# Reading the interface of a minibinder and a Rieske protein

An aspartate sits in a loop of the target, offering a negative charge right beside a nonpolar patch of leucines. The target is a Rieske domain-containing protein from Silvanigrellales, and the sequence here may be just one domain of it.

Target sequence: MALYKVCLLNELSSEKAIKFHVDGLDILFVKSLQSKQVYAFDNNCNHADKPLEKGKWNSETSEITCPFHKAVFCIAEGGAVKAPPACVPLTVYETEIRTEADGSFVYVNL

Starting minibinder, 67 residues: SELERLVREAREIVARQPESPFPAQMQRQIEEYQEALRTGDEEGLRRVYYKLARLIEQNEYWQRQQQ

Predicted starting complex, target first:
Amino acid sequence: MALYKVCLLNELSSEKAIKFHVDGLDILFVKSLQSKQVYAFDNNCNHADKPLEKGKWNSETSEITCPFHKAVFCIAEGGAVKAPPACVPLTVYETEIRTEADGSFVYVNL
Amino acid sequence: SELERLVREAREIVARQPESPFPAQMQRQIEEYQEALRTGDEEGLRRVYYKLARLIEQNEYWQRQQQ
């Protein structure tokens, strides 16, 4: 496991997931509306191997809906499947926020 | 290496689990592995490592759901 600096905290939204390329992976990031944490998860719907970056983020439930087949994953529950056709959890990553001299930065643990 | 171990495990899954939904994704990553080795693509090797590790974990989860 390694910790990677991703972006400034203020580059992220609570209303939509934003893609960053980290060490060869495309990862989606979104601020939690209810907690002060940052969610990070695979930009890949594990049902159809399709990007999630155009999916609908529900900030109230912390759920991402795949735009292709409408699988739903709850990121707050470790990527738990909430609607078919997906059958296994989506991979989620731990994050840290570090306040540094030039701002608050988001880090992801891969 | 750990990546070589994951690739071997993925090949076994592809060969032995026809009902699993993951072999096609694993096969694509095995192909990406071979191409990354051939071209010296270090970022590609790291990507394959992460994706195969995730696919193997997802396949294990799926198997437990079948029992």

None of these binders has been made or assayed, so every structure and every effect on binding is a prediction.

The aspartate is target D23. From binder helix 3, R46 forms a salt bridge to it, while Y50 hydrogen-bonds to it and lies against target L25 and L110. Further along, binder Q58 and Y61 join F22 of helix 2 around target V88. Helix 2 also reaches target N46 and D49. Each variant below is built on the best design so far, the incumbent, and compared with it.

1. What happens with Q25->Y + R47->H + Q58->F? The variant scores far below the starting design and is dropped. Binder Q25 hydrogen-bonds to the backbone of target N46, R47 rests on target G24, and Q58 on target V88. Rigid rings may fit poorly where these flexible side chains lie, but the variant has no reliable bound structure, so the cause stays open.

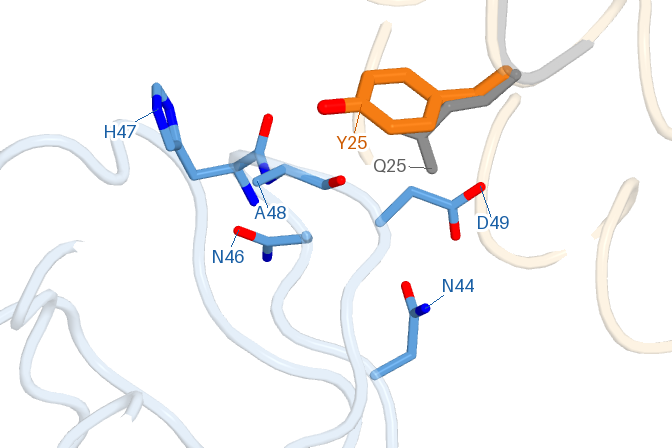
Q25->Y is laid onto the earlier pose near target N44, N46 and D49, with the old side chain gray, the new one orange and target residues blue. Throughout, dashed lines are the polar contacts of just the one model drawn; a bond that most other predictions lack is treated as absent in the text.

2. How does R47->G + Y50->H + Y61->F fare? Computed binding goes up sharply, and this becomes the incumbent. Binder H50 keeps the tyrosine's hydrogen bond to target D23 and its packing against L25 and L110, using a smaller ring. Binder G47 only grazes target D23 and G24, and F61 still covers target V88 and P89. Binder E43 even loses its hydrogen bond to target H21. The contacts offer no clear explanation, though less bulk may let helix 3 settle against the D23 loop.

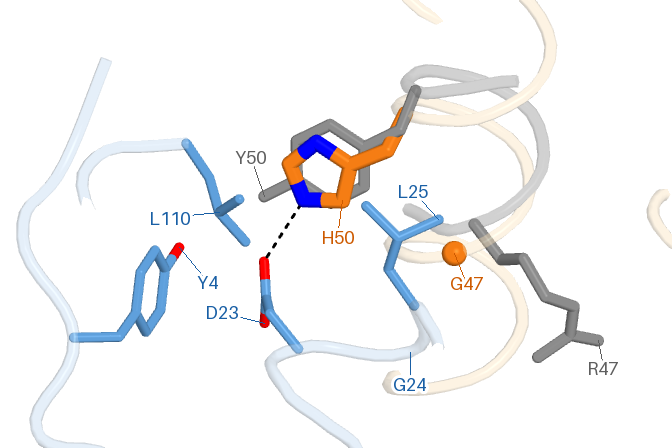
Y50->H and R47->G are shown with target D23, G24, L25 and L110.

3. What does R54->N do alone? It is predicted to be helpful and is carried forward. In the incumbent, binder R54 forms a salt bridge with target D42 and touches T91. Asparagine gives up the bridge, stays against T91 and hydrogen-bonds to target Y93. A short amide has less motion to lose on binding than a long arginine, which may outweigh the lost charge pair.

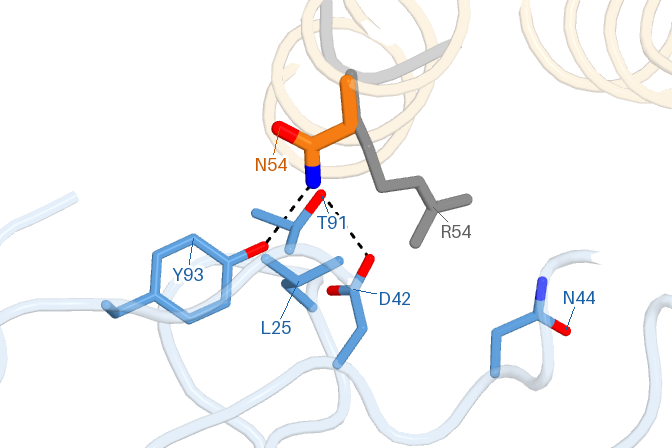
R54->N appears among target D42, T91 and Y93.

4. Where does Q27->R + N54->R + Q58->A land? It lands far below the incumbent. The restored binder R54 touches target T91 but lacks the bond to Y93. Binder Q58, which now hydrogen-bonds to target T91 as well as packing against V88, becomes an alanine that hardly reaches V88. Position 27 has no lasting target contact either way, so the losses on helix 3 are the likelier cause.

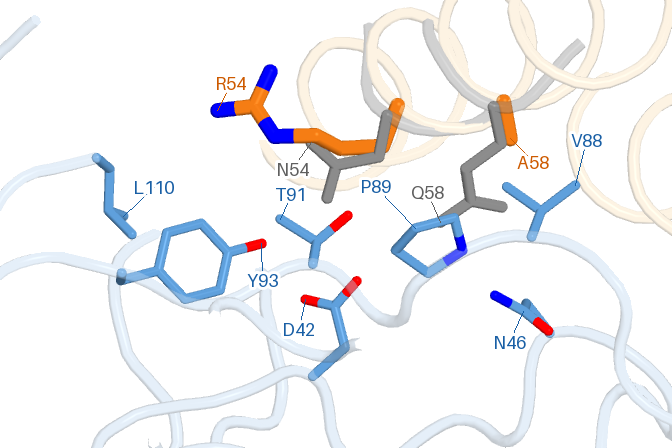
N54->R and Q58->A are drawn with target V88, T91 and Y93.

5. What follows from R28->N + N54->H? Computed binding drops steeply. On helix 2, binder R28 loses its salt bridge to target D49, and on helix 3, H54 touches target T91 and Y93 without a hydrogen bond. The whole binder shifts: its E43 bonds to target H21 and its K51 pairs with target D42, but Q25 lets go of target N46 and D49, and Q58 leaves V88. The new contacts apparently do not compensate, and either mutation could drive the shift.

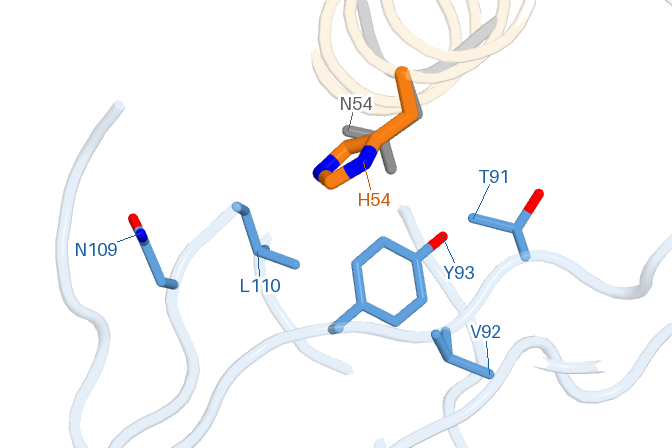
N54->H is shown near target T91 and Y93, with the old binder laid onto the new pose.

6. How does E43->N + R46->K + K51->Y compare? It is predicted to be very harmful. In the incumbent, binder E43 lies against target G24, R46 pairs with target D23, and K51 rests on target L25. Lysine keeps arginine's charge but lacks its broad hydrogen-bonding group, which might matter at D23. With no dependable placement for the variant, that remains a guess.

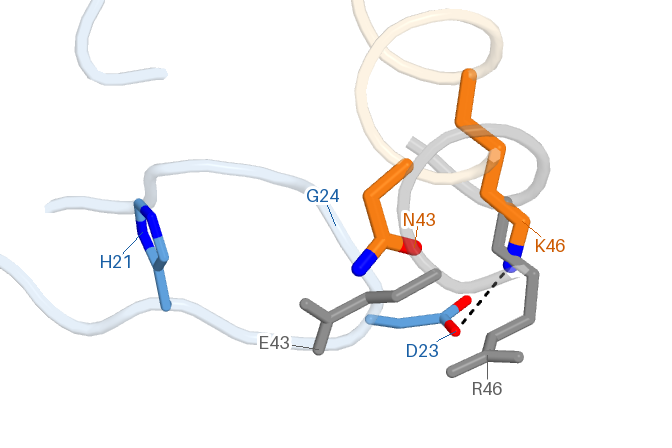
E43->N and R46->K appear beside target H21, D23 and G24.

7. What about F22->Q + F61->Y? The pair scores below the incumbent. Binder F22 packs against target V88, whereas Q22 only brushes V88 and N46. Binder Y61 keeps the ring contacts with target V88 and P89, and Q25 gains a hydrogen bond to target N44. Losing a nonpolar ring beside the valine looks like the main cost, although this pair alone cannot establish that.

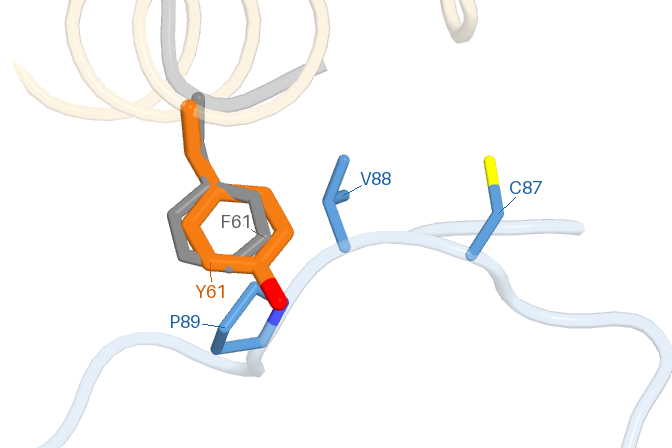
F61->Y is drawn against target C87, V88 and P89.

8. What does Q58->F do by itself? Computed binding goes down by a wide margin. Binder F58 still meets target V88, but it cannot make glutamine's hydrogen bond to target T91. Further up the helix, binder H50 stops packing against target D23. The missing bond and the added bulk plausibly both count. A nonpolar neighbor on the target does not always call for a nonpolar side chain.

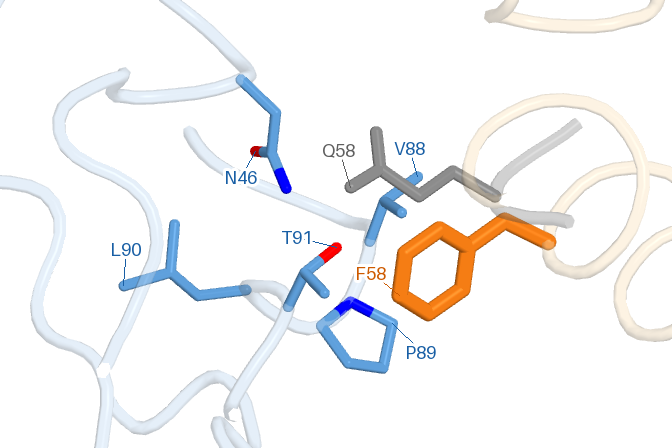
Q58->F is shown with target N46, V88, P89 and T91.

9. How does E32->D + F61->Y turn out? It is predicted to be harmless but brings no gain, so the incumbent stays. Binder position 32, on helix 2, makes no persistent target contact with either acid. Both rings at position 61 cover target V88 and P89. This points toward F22->Q as the source of the loss in variant 7.

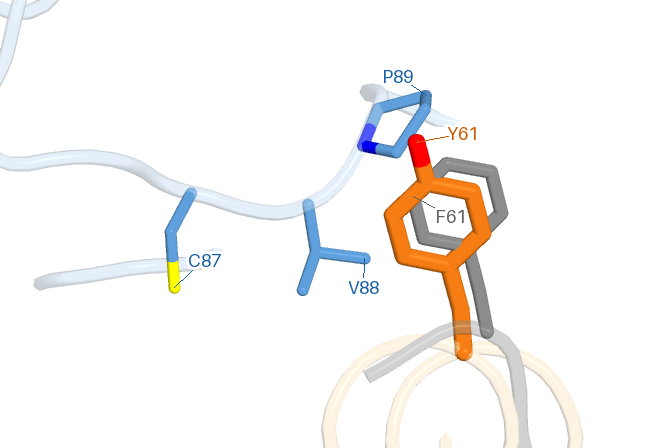
Target C87, V88 and P89 are shown with the F61->Y mutation.

10. What is the effect of E43->N + N54->V? The variant scores far below the incumbent. Binder N43 gains hydrogen bonds to target H21 and the backbone of G24. Binder V54 still touches target T91, but its side chain cannot hydrogen-bond to Y93, and binder Q58 also loses its bond to T91. The polar contacts around T91 and Y93 seem worth more than those gained near H21.

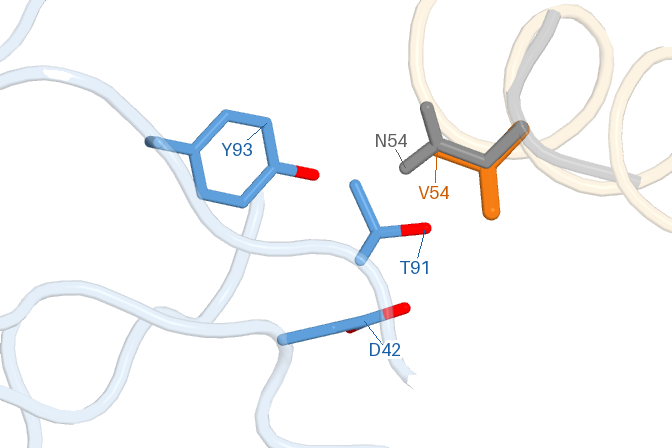
N54->V appears with target D42, T91 and Y93.

11. Where does R28->V + K51->M + Q65->R lead? Computed binding falls heavily, and no trustworthy complex emerges. Valine cannot keep the salt bridge from binder R28 to target D49, and methionine removes the charge of binder K51, which lies on target L25. Binder Q65 has no regular partner in the incumbent. As in variant 5, losing R28 accompanies a large decline, but again it is not the only change.

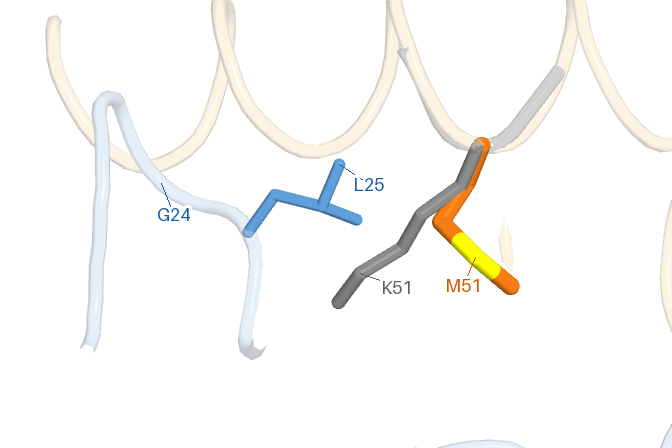
K51->M is laid onto the earlier pose beside target G24 and L25.

12. What comes of G47->R + H50->R? The pair is predicted to be strongly harmful. Binder G47 sits close to target D23 and G24, while H50 bonds to D23 and packs against the target's leucines. Arginines might look attractive near an aspartate, but they add bulk and crowd positive charge beside binder R46 and K51. This reading is tentative, because the variant cannot be placed on the target with confidence.

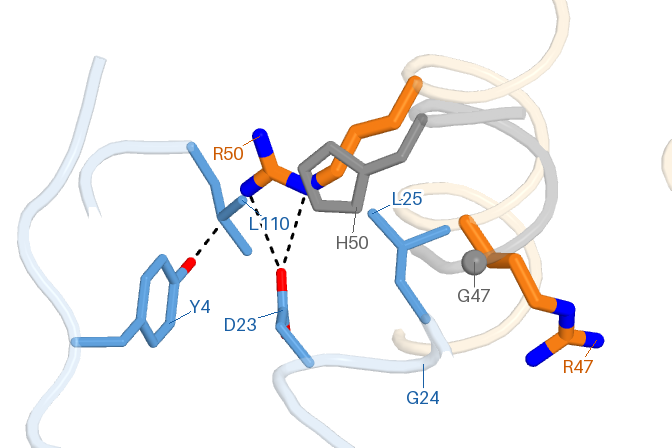
H50->R and G47->R are drawn near target D23, G24, L25 and L110.

13. How does G47->R + N54->R + Q63->L perform? It scores far below the incumbent. Binder R54 looks well connected, pairing with target D42, bonding to Y93 and touching L25 and T91. Binder R47 meets target G24, E43 bonds to target H21, and W62 reaches target C87, while position 63 stays out of contact. Against this, binder H50 loses its packing on D23 and Q58 its bond to T91. The long arginines may disturb the fit of their neighbors, a cost that added contacts need not repay.

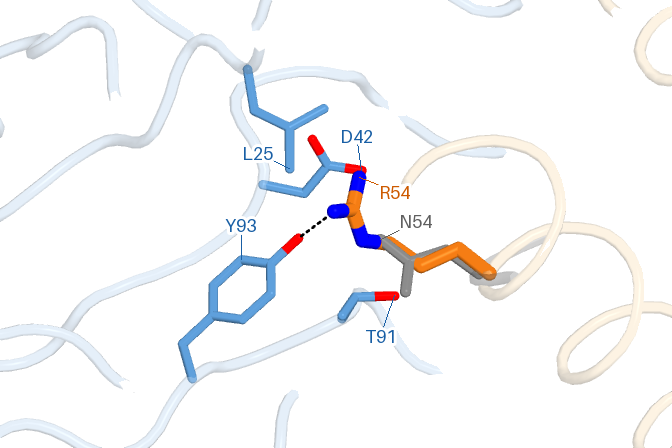
N54->R is shown among target L25, D42, T91 and Y93.

14. What happens with E43->D + K51->Q + N54->F? Computed binding goes far down, and the bound arrangement is uncertain. These helix 3 positions normally meet target G24, L25 and the T91 and Y93 pair, respectively. Phenylalanine cannot supply asparagine's hydrogen bond to Y93, which fits a preference for a small polar residue at 54, but the other mutations may contribute.

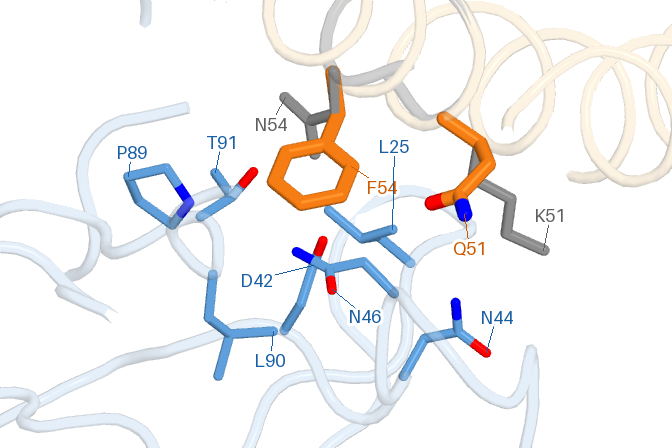
N54->F and K51->Q are laid onto the earlier pose near target L25, D42 and T91.

15. What does F61->Y do on its own? It scores about level with the incumbent, which keeps F61. Either binder ring lies on target V88 and P89, so the hydroxyl appears to matter little. By inference, the gain in variant 2 comes from R47->G, Y50->H or both.

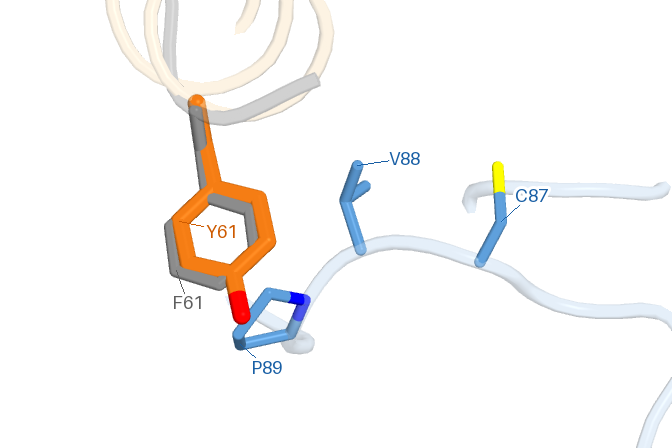
F61->Y is seen next to target C87, V88 and P89.

16. How does P23->V + A53->R fare? Computed binding goes up, and both mutations join the incumbent. Binder position 23 has no stable target contact before or after, and R53 only skims target M1 and L110, which alanine does not reach. Elsewhere, binder Q65 gains a hydrogen bond to the backbone of target C87. Replacing proline might alter how helix 2 sits, but the mutated residues' own contacts do not explain the gain.

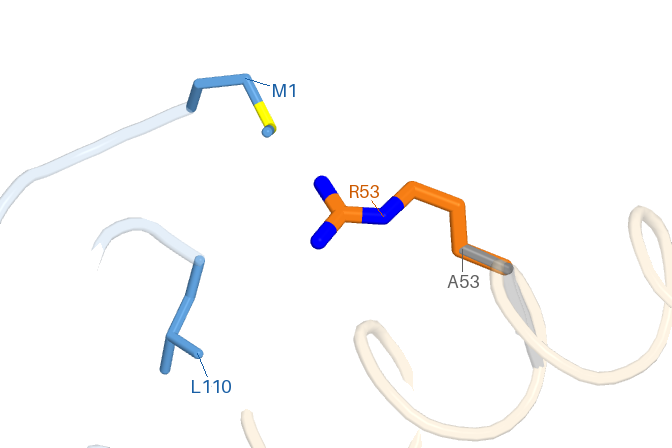
A53->R is drawn with target M1 and L110.

17. What results from F22->V + E43->D? The pair is predicted to be harmful and is not kept. The shorter binder V22 loses touch with target V88, and binder Q65 loses its bond to target C87. In return, binder D43 hydrogen-bonds to target H21 and the G24 backbone, and binder P21 touches C87. Together with variant 7, this suggests that position 22 needs the reach of its ring, although E43->D may share the cost.

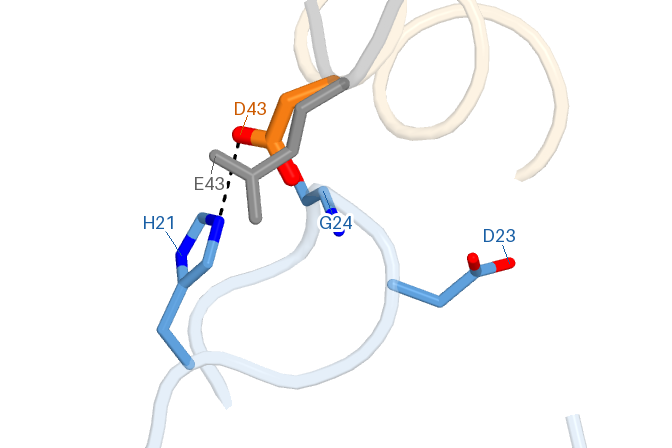
E43->D appears beside target H21, D23 and G24.

The best design overall is variant 16, which scores far above the start and has a confidently predicted interface. It carries P23->V + R47->G + Y50->H + A53->R + R54->N + Y61->F.

Final sequence: SELERLVREAREIVARQPESPFVAQMQRQIEEYQEALRTGDEEGLRGVYHKLRNLIEQNEFWQRQQQ

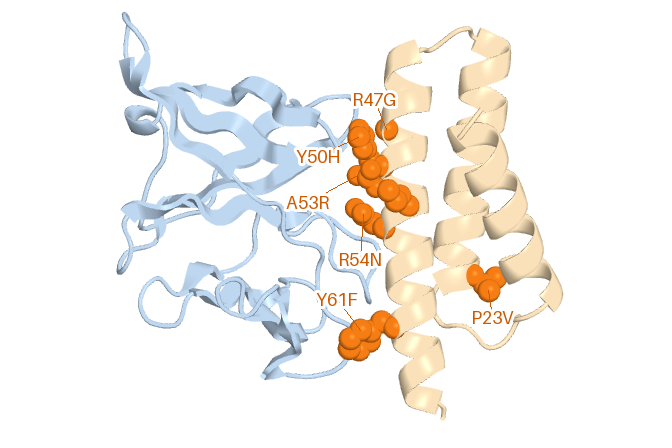
The whole final complex shows the target in pale blue and the binder in pale orange, with side chains that differ from the start as orange spheres.

What does this target want from a binder? The predictions favor neutral amides facing target T91 and Y93: asparagine at binder position 54 and glutamine at 58, both supported by single mutations. Around target V88 and P89 they favor aromatic rings, with phenylalanine at 22 and either phenylalanine or tyrosine at 61.

At the target's D23 loop, the favored arrangement is binder R46 for the salt bridge, with compact G47 and H50 beside it and K51 resting on target L25. On helix 2, binder Q25 and R28 hold the target loop from N44 to D49, while V23 and R53 are favored as a pair for unclear reasons. These preferences are less certain, since they rest on combined mutations.

The predictions argue against arginine at 54, phenylalanine at 58 and, more tentatively, arginines at 47 and 50 or removing the ring at 22. They also discourage chasing bonds to target H21 or D42 at the expense of the contacts with V88, T91 and Y93.